The target was odorant-binding protein 5 from Microplitis.

Target sequence: MKNFVVIVILALYFTATTESLQEIMNTFQKARLEVRAPCLHLLSNETLTTLKTRRHLDNPEIRCFKACLMERQGYLKDNKIFIDEYEKLIDVNLKRIKELNMKFARACVNEAEKSENKCELAHNYNRCILHQTRKHYNQTAEENDENQNQHL

Starting minibinder: MTEELKEALTESDVSEIAEYAEKIDDGADAVKALFETAVLHKEKGKSEETVEGIKDVALQFILGELLA

Here is the predicted structure of the unmutated complex.
């Protein structure tokens, strides 16, 4: 809850000069640690170390870690995504960003909820969100179909 | 960030900048690079639309790092 007030402040002041960039990054990293800390027990030391240098790492521990994050943030429960709670989290006082992320969420919830368990659900939802984000910004890809086997 | 890379990113559009940031393995470093690039565009007098677009990408990366 307090973390999102900080995020909103960062988003509002994000026309920042070089002088304020370090403060913004320190605040972001502190917020990220606070959000992740209650779920870090799900990760082996090996997975934790690798995640520091591969933000898109996927293994069974990461899937359950993401489910834990979603549950603690209040928008995943009993294999269901609560899109109204998700909307509160992405409301960073920027209407275009909220609307964009709600568009992504609506595109991803129904397929993700078909998953067998919460860890798979978290993986499928977040992979779908990443796909929607990349599609929106026209991520240059020669789409590498060999590397996209995980888009189930 | 090298001066050669800074110059290349200053001449890039939002999509190219987003692609560059996506290849950065550390999420905090990706966010930092996006903010640095937005500052570079602003300092060079690039369009407000492009600067705002880069900041929007940075915010998407922040949300991705914090939500899941």
């Amino acid at each position: 809850m307090k973390n999102f007030v900080v995020i909103v402040i960062l988003a509002l002041y994000f026309t920042a000069t070089t002088e304020s960039l370090q403060e913004i990054m320190n605040t972001f990293q502190k917020a990220r640690l606070e959000v992740r800390a209650p779920c870090l027990h799900l990760l082996s030391n090996e997975t934790l170390t690798t995640l520091k240098t591969r933000r898109h790492l996927d293994n069974p521990e990461i899937r359950c870690f993401k489910a834990c994050l979603m549950e603690r943030q209040g928008y995943l429960k009993d294999n269901k995504i609560f899109i109204d709670e998700y909307e509160k989290l992405i409301d960073v006082n920027l209407k275009r960003i909220k609307e964009l992320n709600m568009k992504f969420a609506r595109a991803c919830v129904n397929e993700a909820e078909k998953s067998e368990n919460k860890c798979e659900l978290a993986h499928n939802y977040n992979r779908c969100i990443l796909h929607q984000t990349r599609k929106h910004y026209n991520q240059t890809a020669e789409e590498n179909d060999e590397n996209q086997n995980q888009h189930l | 960030m090298t001066e050669e890379l800074k110059e290349a990113l200053t001449e890039s559009d939002v999509s190219e900048i987003a692609e560059y940031a996506e290849k950065i393995d550390d999420g905090a470093d990706a966010v930092k690079a996006l903010f640095e690039t937005a500052v570079l565009h602003k300092e060079k007098g690039k369009s407000e639309e492009t600067v705002e677009g880069i900041k929007d990408v940075a915010l998407q990366f922040i949300l991705g790092e914090l939500l899941a």

None of these binders was made or tested, so every structure and binding effect described is a prediction.

The first candidate changed the binder's valine 31 to isoleucine and leucine 66 to arginine, in helices 3 and 4. Val31 had rested on the target's Met25 and Phe28, and Leu66 on its Phe28, Ala31 and Arg32. The result was a large predicted loss. Ile31 kept the same partners, but Arg66 left its patch for the target's Leu89. Putting a charge where leucine had made nonpolar contacts was the likelier cause, though neither swap was tried alone.

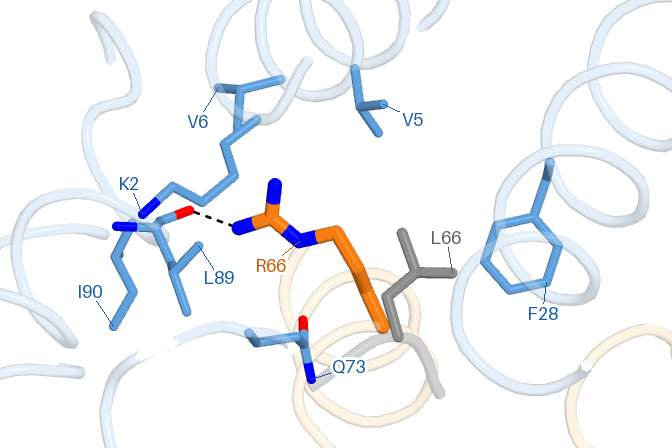
Leucine 66 to arginine near the target's Phe28, Gln73 and Leu89, with the old side chain gray, the new one orange and target residues blue. The close-ups each come from a single predicted structure, whose polar contacts are dashed; the description keeps to bonds found in a majority of the models.

Again from the starting binder, a candidate changed isoleucine 24 to phenylalanine, phenylalanine 35 to methionine and leucine 67 to glutamate. The backbone of loop residue Ile24 had hydrogen-bonded to the target's Arg55, Phe35 had touched its Leu21, and Leu67 had lain against its Tyr86 and Leu89. The modelled interface deteriorated sharply. The binder could not be placed reliably, leaving no new contacts to read. Burying a carboxylate among hydrophobic side chains is costly, which made Glu67 one suspect.

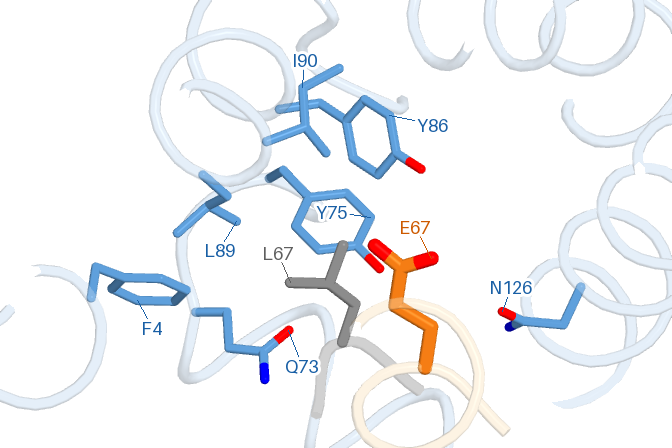
Leucine 67 to glutamate, overlaid on the earlier pose, with the target's Tyr75, Tyr86 and Leu89.

Next, helix 4 of the binder had lysine 55 changed to glutamate and phenylalanine 61 to leucine. Lys55 had no consistent partner, while Phe61 lay against the target's Arg55. A large predicted loss followed. The binder docked differently, with Glu55 forming a salt bridge to the target's Arg134 and Leu61 making no lasting contact. Aromatic rings pair well with arginine, so removing one may have loosened the original arrangement.

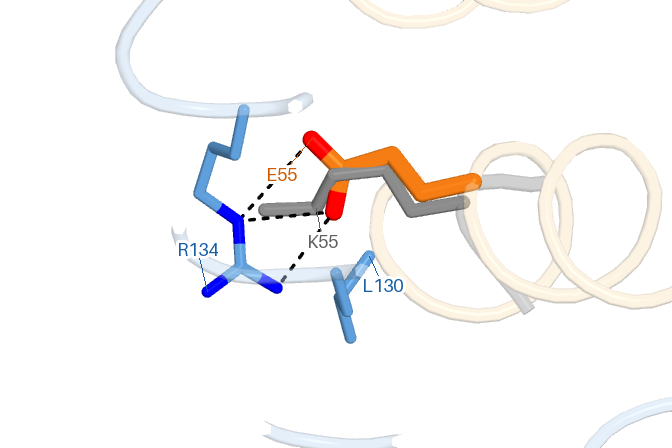
Lysine 55 to glutamate by the target's Leu130 and Arg134, with the old binder overlaid on the new pose.

Another candidate changed the binder's glutamate 22 to aspartate, leucine 59 to glutamine and leucine 67 to methionine. Glu22, in helix 2, had formed salt bridges with the target's Arg55 and Arg134. In helix 4, Leu59 had touched the target's Ile97, and Leu67 its Tyr86 and Leu89. The modelled interface improved, and this became the best design so far. Asp22 kept the salt bridges, Gln59 met the target's Ala11 and Leu94, and Met67 added packing against its Gln73 and Tyr75. Flexible, nonpolar methionine may have filled that pocket better, but the credit belonged to the swaps as a group.

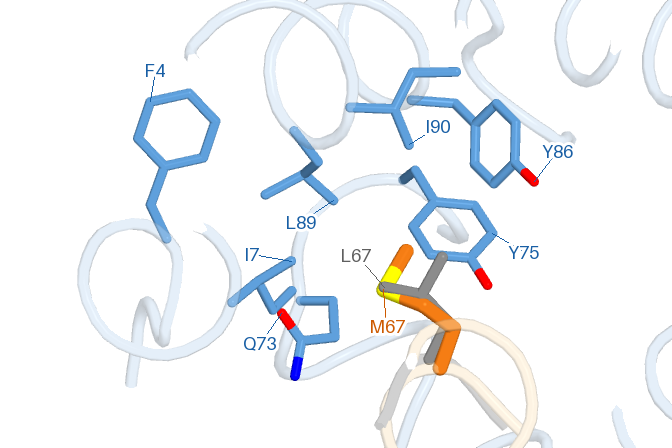
Leucine 67 to methionine among the target's Gln73, Tyr75, Tyr86 and Leu89.

On that new background came aspartate 22 to asparagine, methionine 67 to phenylalanine and alanine 68 to glutamate. The binder's Asp22 had paired with the target's Arg55 and Arg134, Met67 had occupied the tyrosine-lined pocket, and the terminal Ala68 had touched the target's Asn126. This gave a predicted loss. Neutral Asn22 hydrogen-bonded to Arg55 but could not form salt bridges. Phe67 shifted toward the target's Asn93 and Leu94, and Glu68 hydrogen-bonded to its Tyr86. The missing charge at 22 or the rigid ring at 67 could have outweighed that new bond.

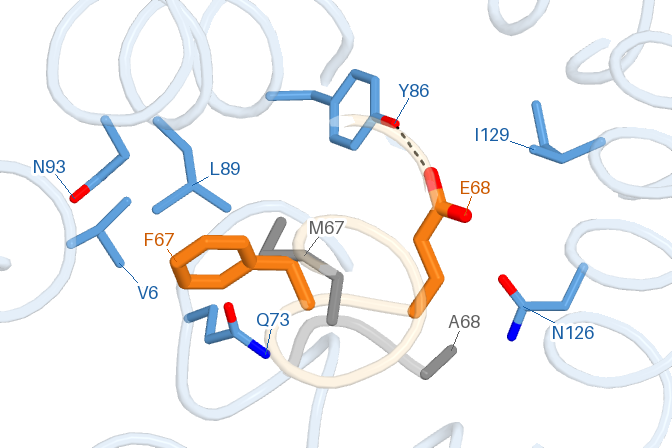
Methionine 67 to phenylalanine and alanine 68 to glutamate, with the target's Tyr86, Leu89, Asn93 and Asn126.

Returning to the best design so far, a candidate changed aspartate 25 to threonine, alanine 38 to lysine and glutamine 59 to glutamate. The binder's loop residue Asp25 had shared a backbone hydrogen bond with the target's Arg55. Ala38 had grazed the target's Phe14, and Gln59 had touched its Ala11 and Leu94. The predicted loss was large, and no dependable binding arrangement emerged. New charges beside nonpolar surfaces may have been responsible.

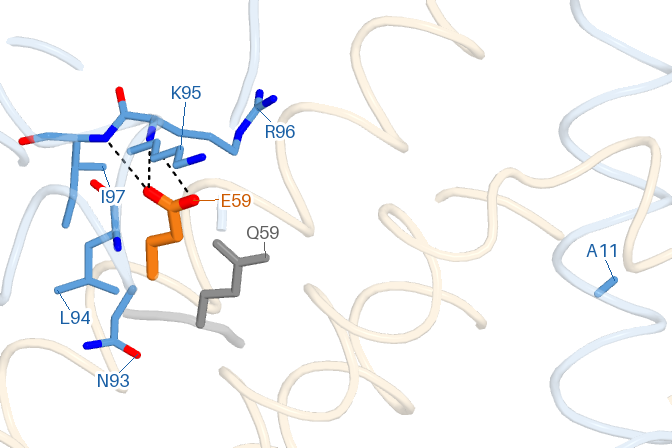
Glutamine 59 to glutamate near the target's Ala11, Leu94 and Arg96.

The next swaps shortened binder side chains: alanine 30 to glycine, aspartate 56 to serine and glutamate 65 to aspartate. Ala30 had only brushed the target's Arg55, whereas Asp56 had formed a salt bridge with its Arg96, and Glu65 with its Arg32 and Arg36. The modelled interface deteriorated greatly, and the binder's position became uncertain. Serine removed a charge, aspartate shortened another's reach, and glycine tends to destabilize helices. Any of these could have contributed.

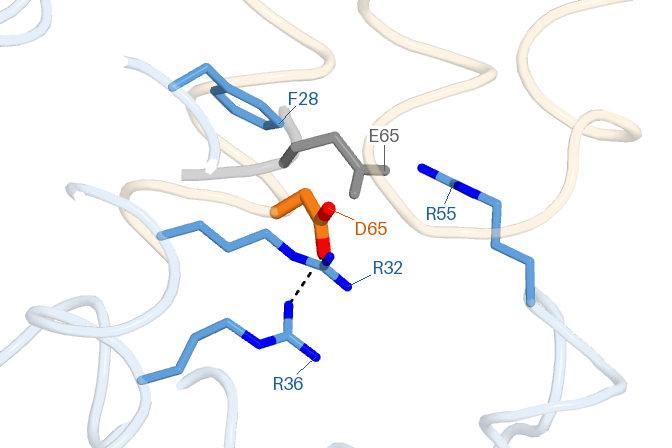
Glutamate 65 to aspartate beside the target's Phe28, Arg32 and Arg36.

A further candidate changed the binder's valine 31 to alanine, lysine 42 to arginine and methionine 67 to glutamate. Val31 had contacted the target's Met25 and Phe28, Lys42 its Ala16, and Met67 the pocket around its Tyr75. Again the predicted loss was large, with no trustworthy placement. Lysine to arginine is chemically mild, so suspicion fell more on the hydrophobic surface removed at 31 and 67.

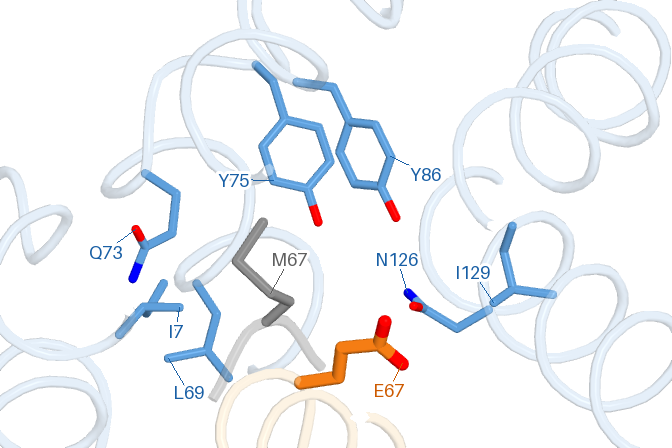
Methionine 67 to glutamate, overlaid on the earlier pose, with the target's Leu69, Tyr75 and Tyr86.

Then aspartate 26 to asparagine was paired with methionine 67 to glutamate. The binder's Asp26, in a loop, had lightly touched the target's Lys52, Thr53 and Arg55, while Met67 had packed against its Gln73, Tyr75, Tyr86 and Leu89. The modelled interface deteriorated markedly. Asn26 hydrogen-bonded to the backbone of the target's Lys52, and Glu67 to its Tyr75, but methionine's packing was gone. Hydrogen bonds probably could not repay the cost of taking a charged group out of water.

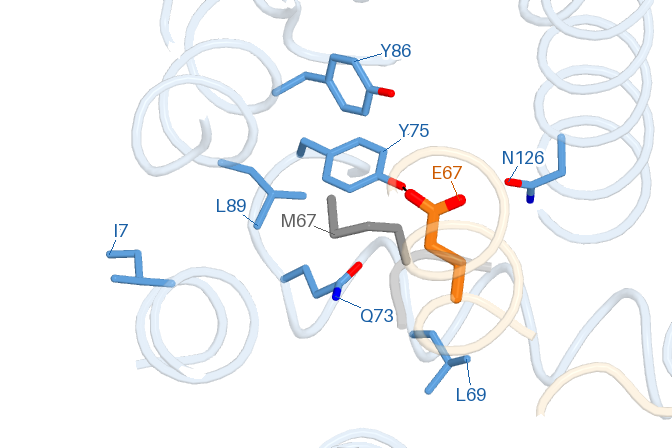
Methionine 67 to glutamate among the target's Gln73, Tyr75, Tyr86 and Leu89.

The following candidate changed the binder's alanine 28 to valine and glutamine 60 to histidine. Ala28, in helix 3, had only skimmed the target's Met25, Phe28, Gln29 and Arg32. Gln60, in helix 4, had hydrogen-bonded to the target's Asn101 and touched its Thr133. The pair brought a predicted gain and was carried forward in the best design so far. Val28 now pressed against the target's Phe28, Gln29 and Arg32. His60 lay against its Ile97, Thr133 and Tyr137 and hydrogen-bonded to that tyrosine. Both swaps plausibly filled spare room, although their contributions could not be separated.

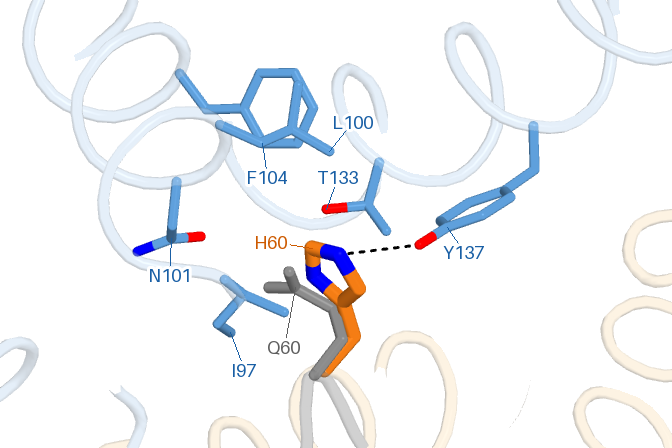
Glutamine 60 to histidine with the target's Ile97, Asn101, Thr133 and Tyr137.

From this updated binder, a candidate changed serine 15 to asparagine, lysine 55 to arginine and leucine 63 to valine. Ser15, in helix 2, had hydrogen-bonded to the backbone of the target's Tyr137. Lys55 by now bonded to the backbone of the target's Phe14, and Leu63 touched its Leu94. A large predicted loss resulted. Asn15 rested on the target's Thr140 and Ala141 without the old hydrogen bond, and the binder's Arg55 and Val63 made only glancing contacts. Even these conservative swaps apparently disturbed interactions that depended on side-chain length and shape.

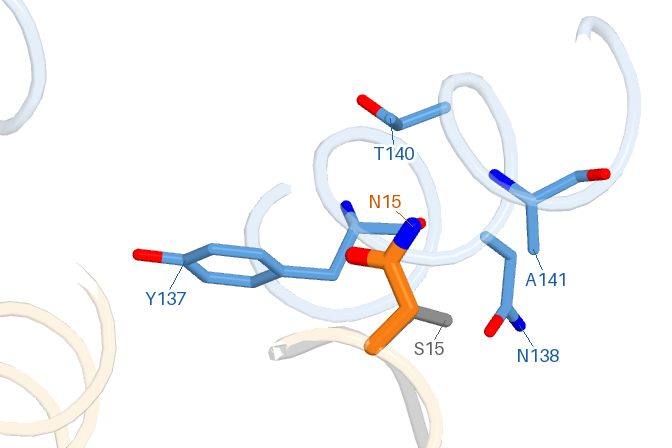
Serine 15 to asparagine near the target's Tyr137, Thr140 and Ala141.

Valine 14 to isoleucine and glutamine 59 to histidine came next. The binder's Val14 had touched the target's Tyr137. Gln59 had lain along the target's Leu94, Arg96 and Ile97, hydrogen-bonding to the Arg96 backbone. The modelled interface deteriorated. Ile14 kept its partner, while His59 touched the target's Tyr13 and Ile97 and bonded to its Asn101 instead. The binder's Phe35 also lost the target's Phe14, and Val39 lost its Ala16 and Thr17. The ring may have displaced that target segment.

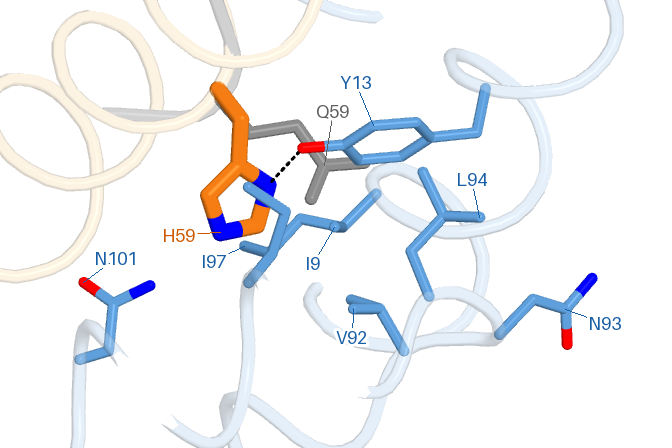
Glutamine 59 to histidine with the target's Tyr13, Leu94, Ile97 and Asn101.

Another candidate from the best design so far changed lysine 23 to glutamate and methionine 67 to glutamate. The binder's Lys23 had scarcely reached the target's Arg55, while Met67 now sat among its Phe4, Tyr75, Tyr86, Leu89 and Ile90. The outcome was a large predicted loss. Neither glutamate held a stable contact, the binder shifted, and its Asp22 lost the salt bridge to the target's Arg134. Vacating the pocket may have disturbed even distant contacts.

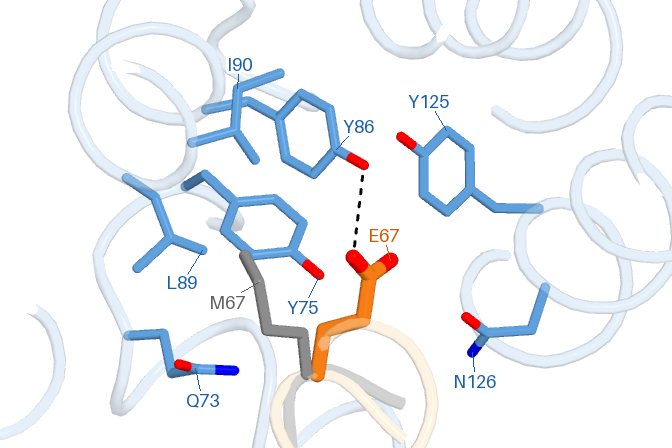
Methionine 67 to glutamate near the target's Tyr75, Tyr86, Leu89 and Ile90.

The binder's lysine 32 was then changed to alanine, phenylalanine 35 to tyrosine and histidine 60 to serine. Lys32 had touched the target's Met25, Phe35 its Phe14, Leu21, Ile24 and Met25, and His60 its Ile97, Thr133 and Tyr137. The modelled interface deteriorated severely, and the binder had no convincing position. Alanine and serine offered less packing surface, and tyrosine brought a hydroxyl to an oily patch, so each swap was a possible cause.

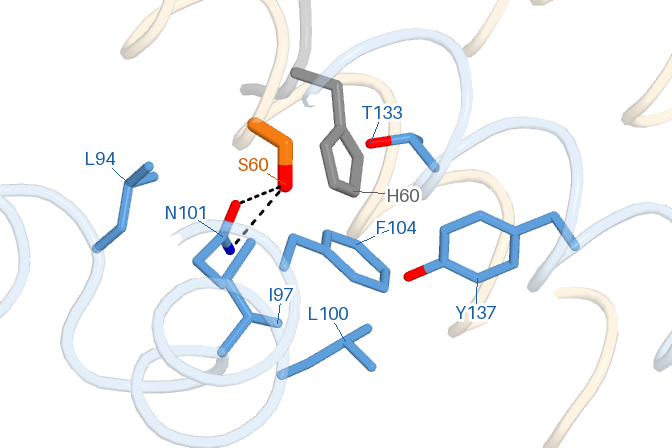
Histidine 60 to serine with the target's Ile97, Thr133 and Tyr137.

In helix 4 of the binder, a candidate changed valine 57 to asparagine and leucine 63 to phenylalanine. Val57 had leaned on the target's Tyr137, and Leu63 on its Leu94. This produced a large predicted loss, with no reliable complex to inspect. Together with the earlier valine, it hinted that position 63 suited leucine's shape, though polar Asn57 could equally have been at fault.

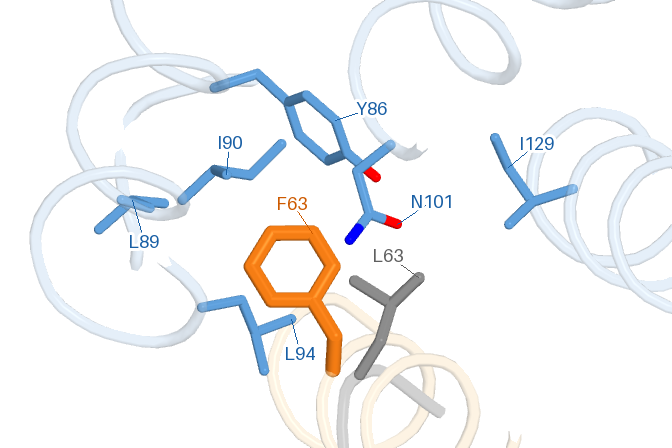
Leucine 63 to phenylalanine near the target's Leu89, Ile90 and Leu94.

Glutamine 59 to leucine was then combined with methionine 67 to glutamate. The binder's Gln59 had bonded to the backbone of the target's Arg96, and Met67 had filled the pocket by its Tyr75 and Tyr86. The modelled interface deteriorated steeply. In a different docking arrangement, Leu59 just grazed the target's Leu94, and Glu67 lay against its Leu89 and Val92. Since the starting binder had accommodated Leu59, glutamate was the likelier cause.

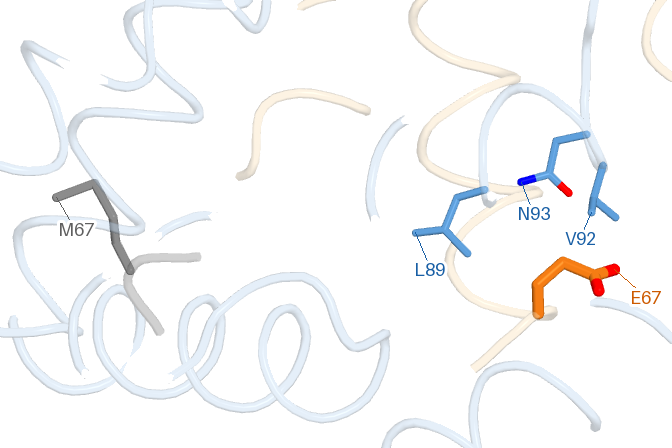
Methionine 67 to glutamate by the target's Leu89, Val92 and Asn93, with the old binder overlaid on the new pose.

The best design overall carried glutamate 22 to aspartate, alanine 28 to valine, leucine 59 to glutamine, glutamine 60 to histidine and leucine 67 to methionine. It showed a predicted gain over the start, and its interface was modelled with confidence.

Final minibinder: MTEELKEALTESDVSEIAEYADKIDDGVDAVKALFETAVLHKEKGKSEETVEGIKDVAQHFILGELMA

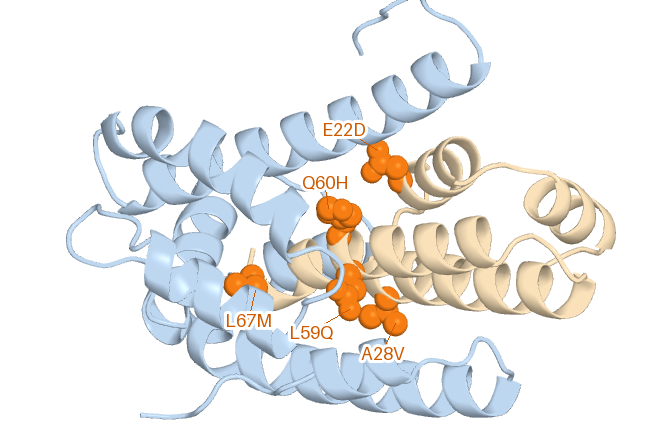
The whole final complex, with the target pale blue, the binder pale orange and side chains that differ from the start as orange spheres.

For this target, the predictions favored a hydrophobic end to binder helix 4: Leu63 against the target's Leu94, Leu66 against its Phe28 and Ala31, and Met67 in its tyrosine-lined pocket. On binder helix 3, they favored Val28, Val31 and Phe35 over the target surface running from Leu21 to Arg32. Around this core, they favored acids at binder position 22 for the target's Arg55 and Arg134, at 56 for its Arg96, and at 65 for its Arg32. The binder's Gln59 and His60 combined packing with hydrogen bonds, Ser15 bonded to the backbone of the target's Tyr137, and Phe61 lay against its Arg55.

Because swaps always came in groups, these preferences remained inferences. The predictions argued against trimming well-packed side chains, removing the acids that faced arginines, and putting charge into the hydrophobic core. The most consistent warning concerned binder position 67, where every candidate carrying glutamate showed a large predicted loss.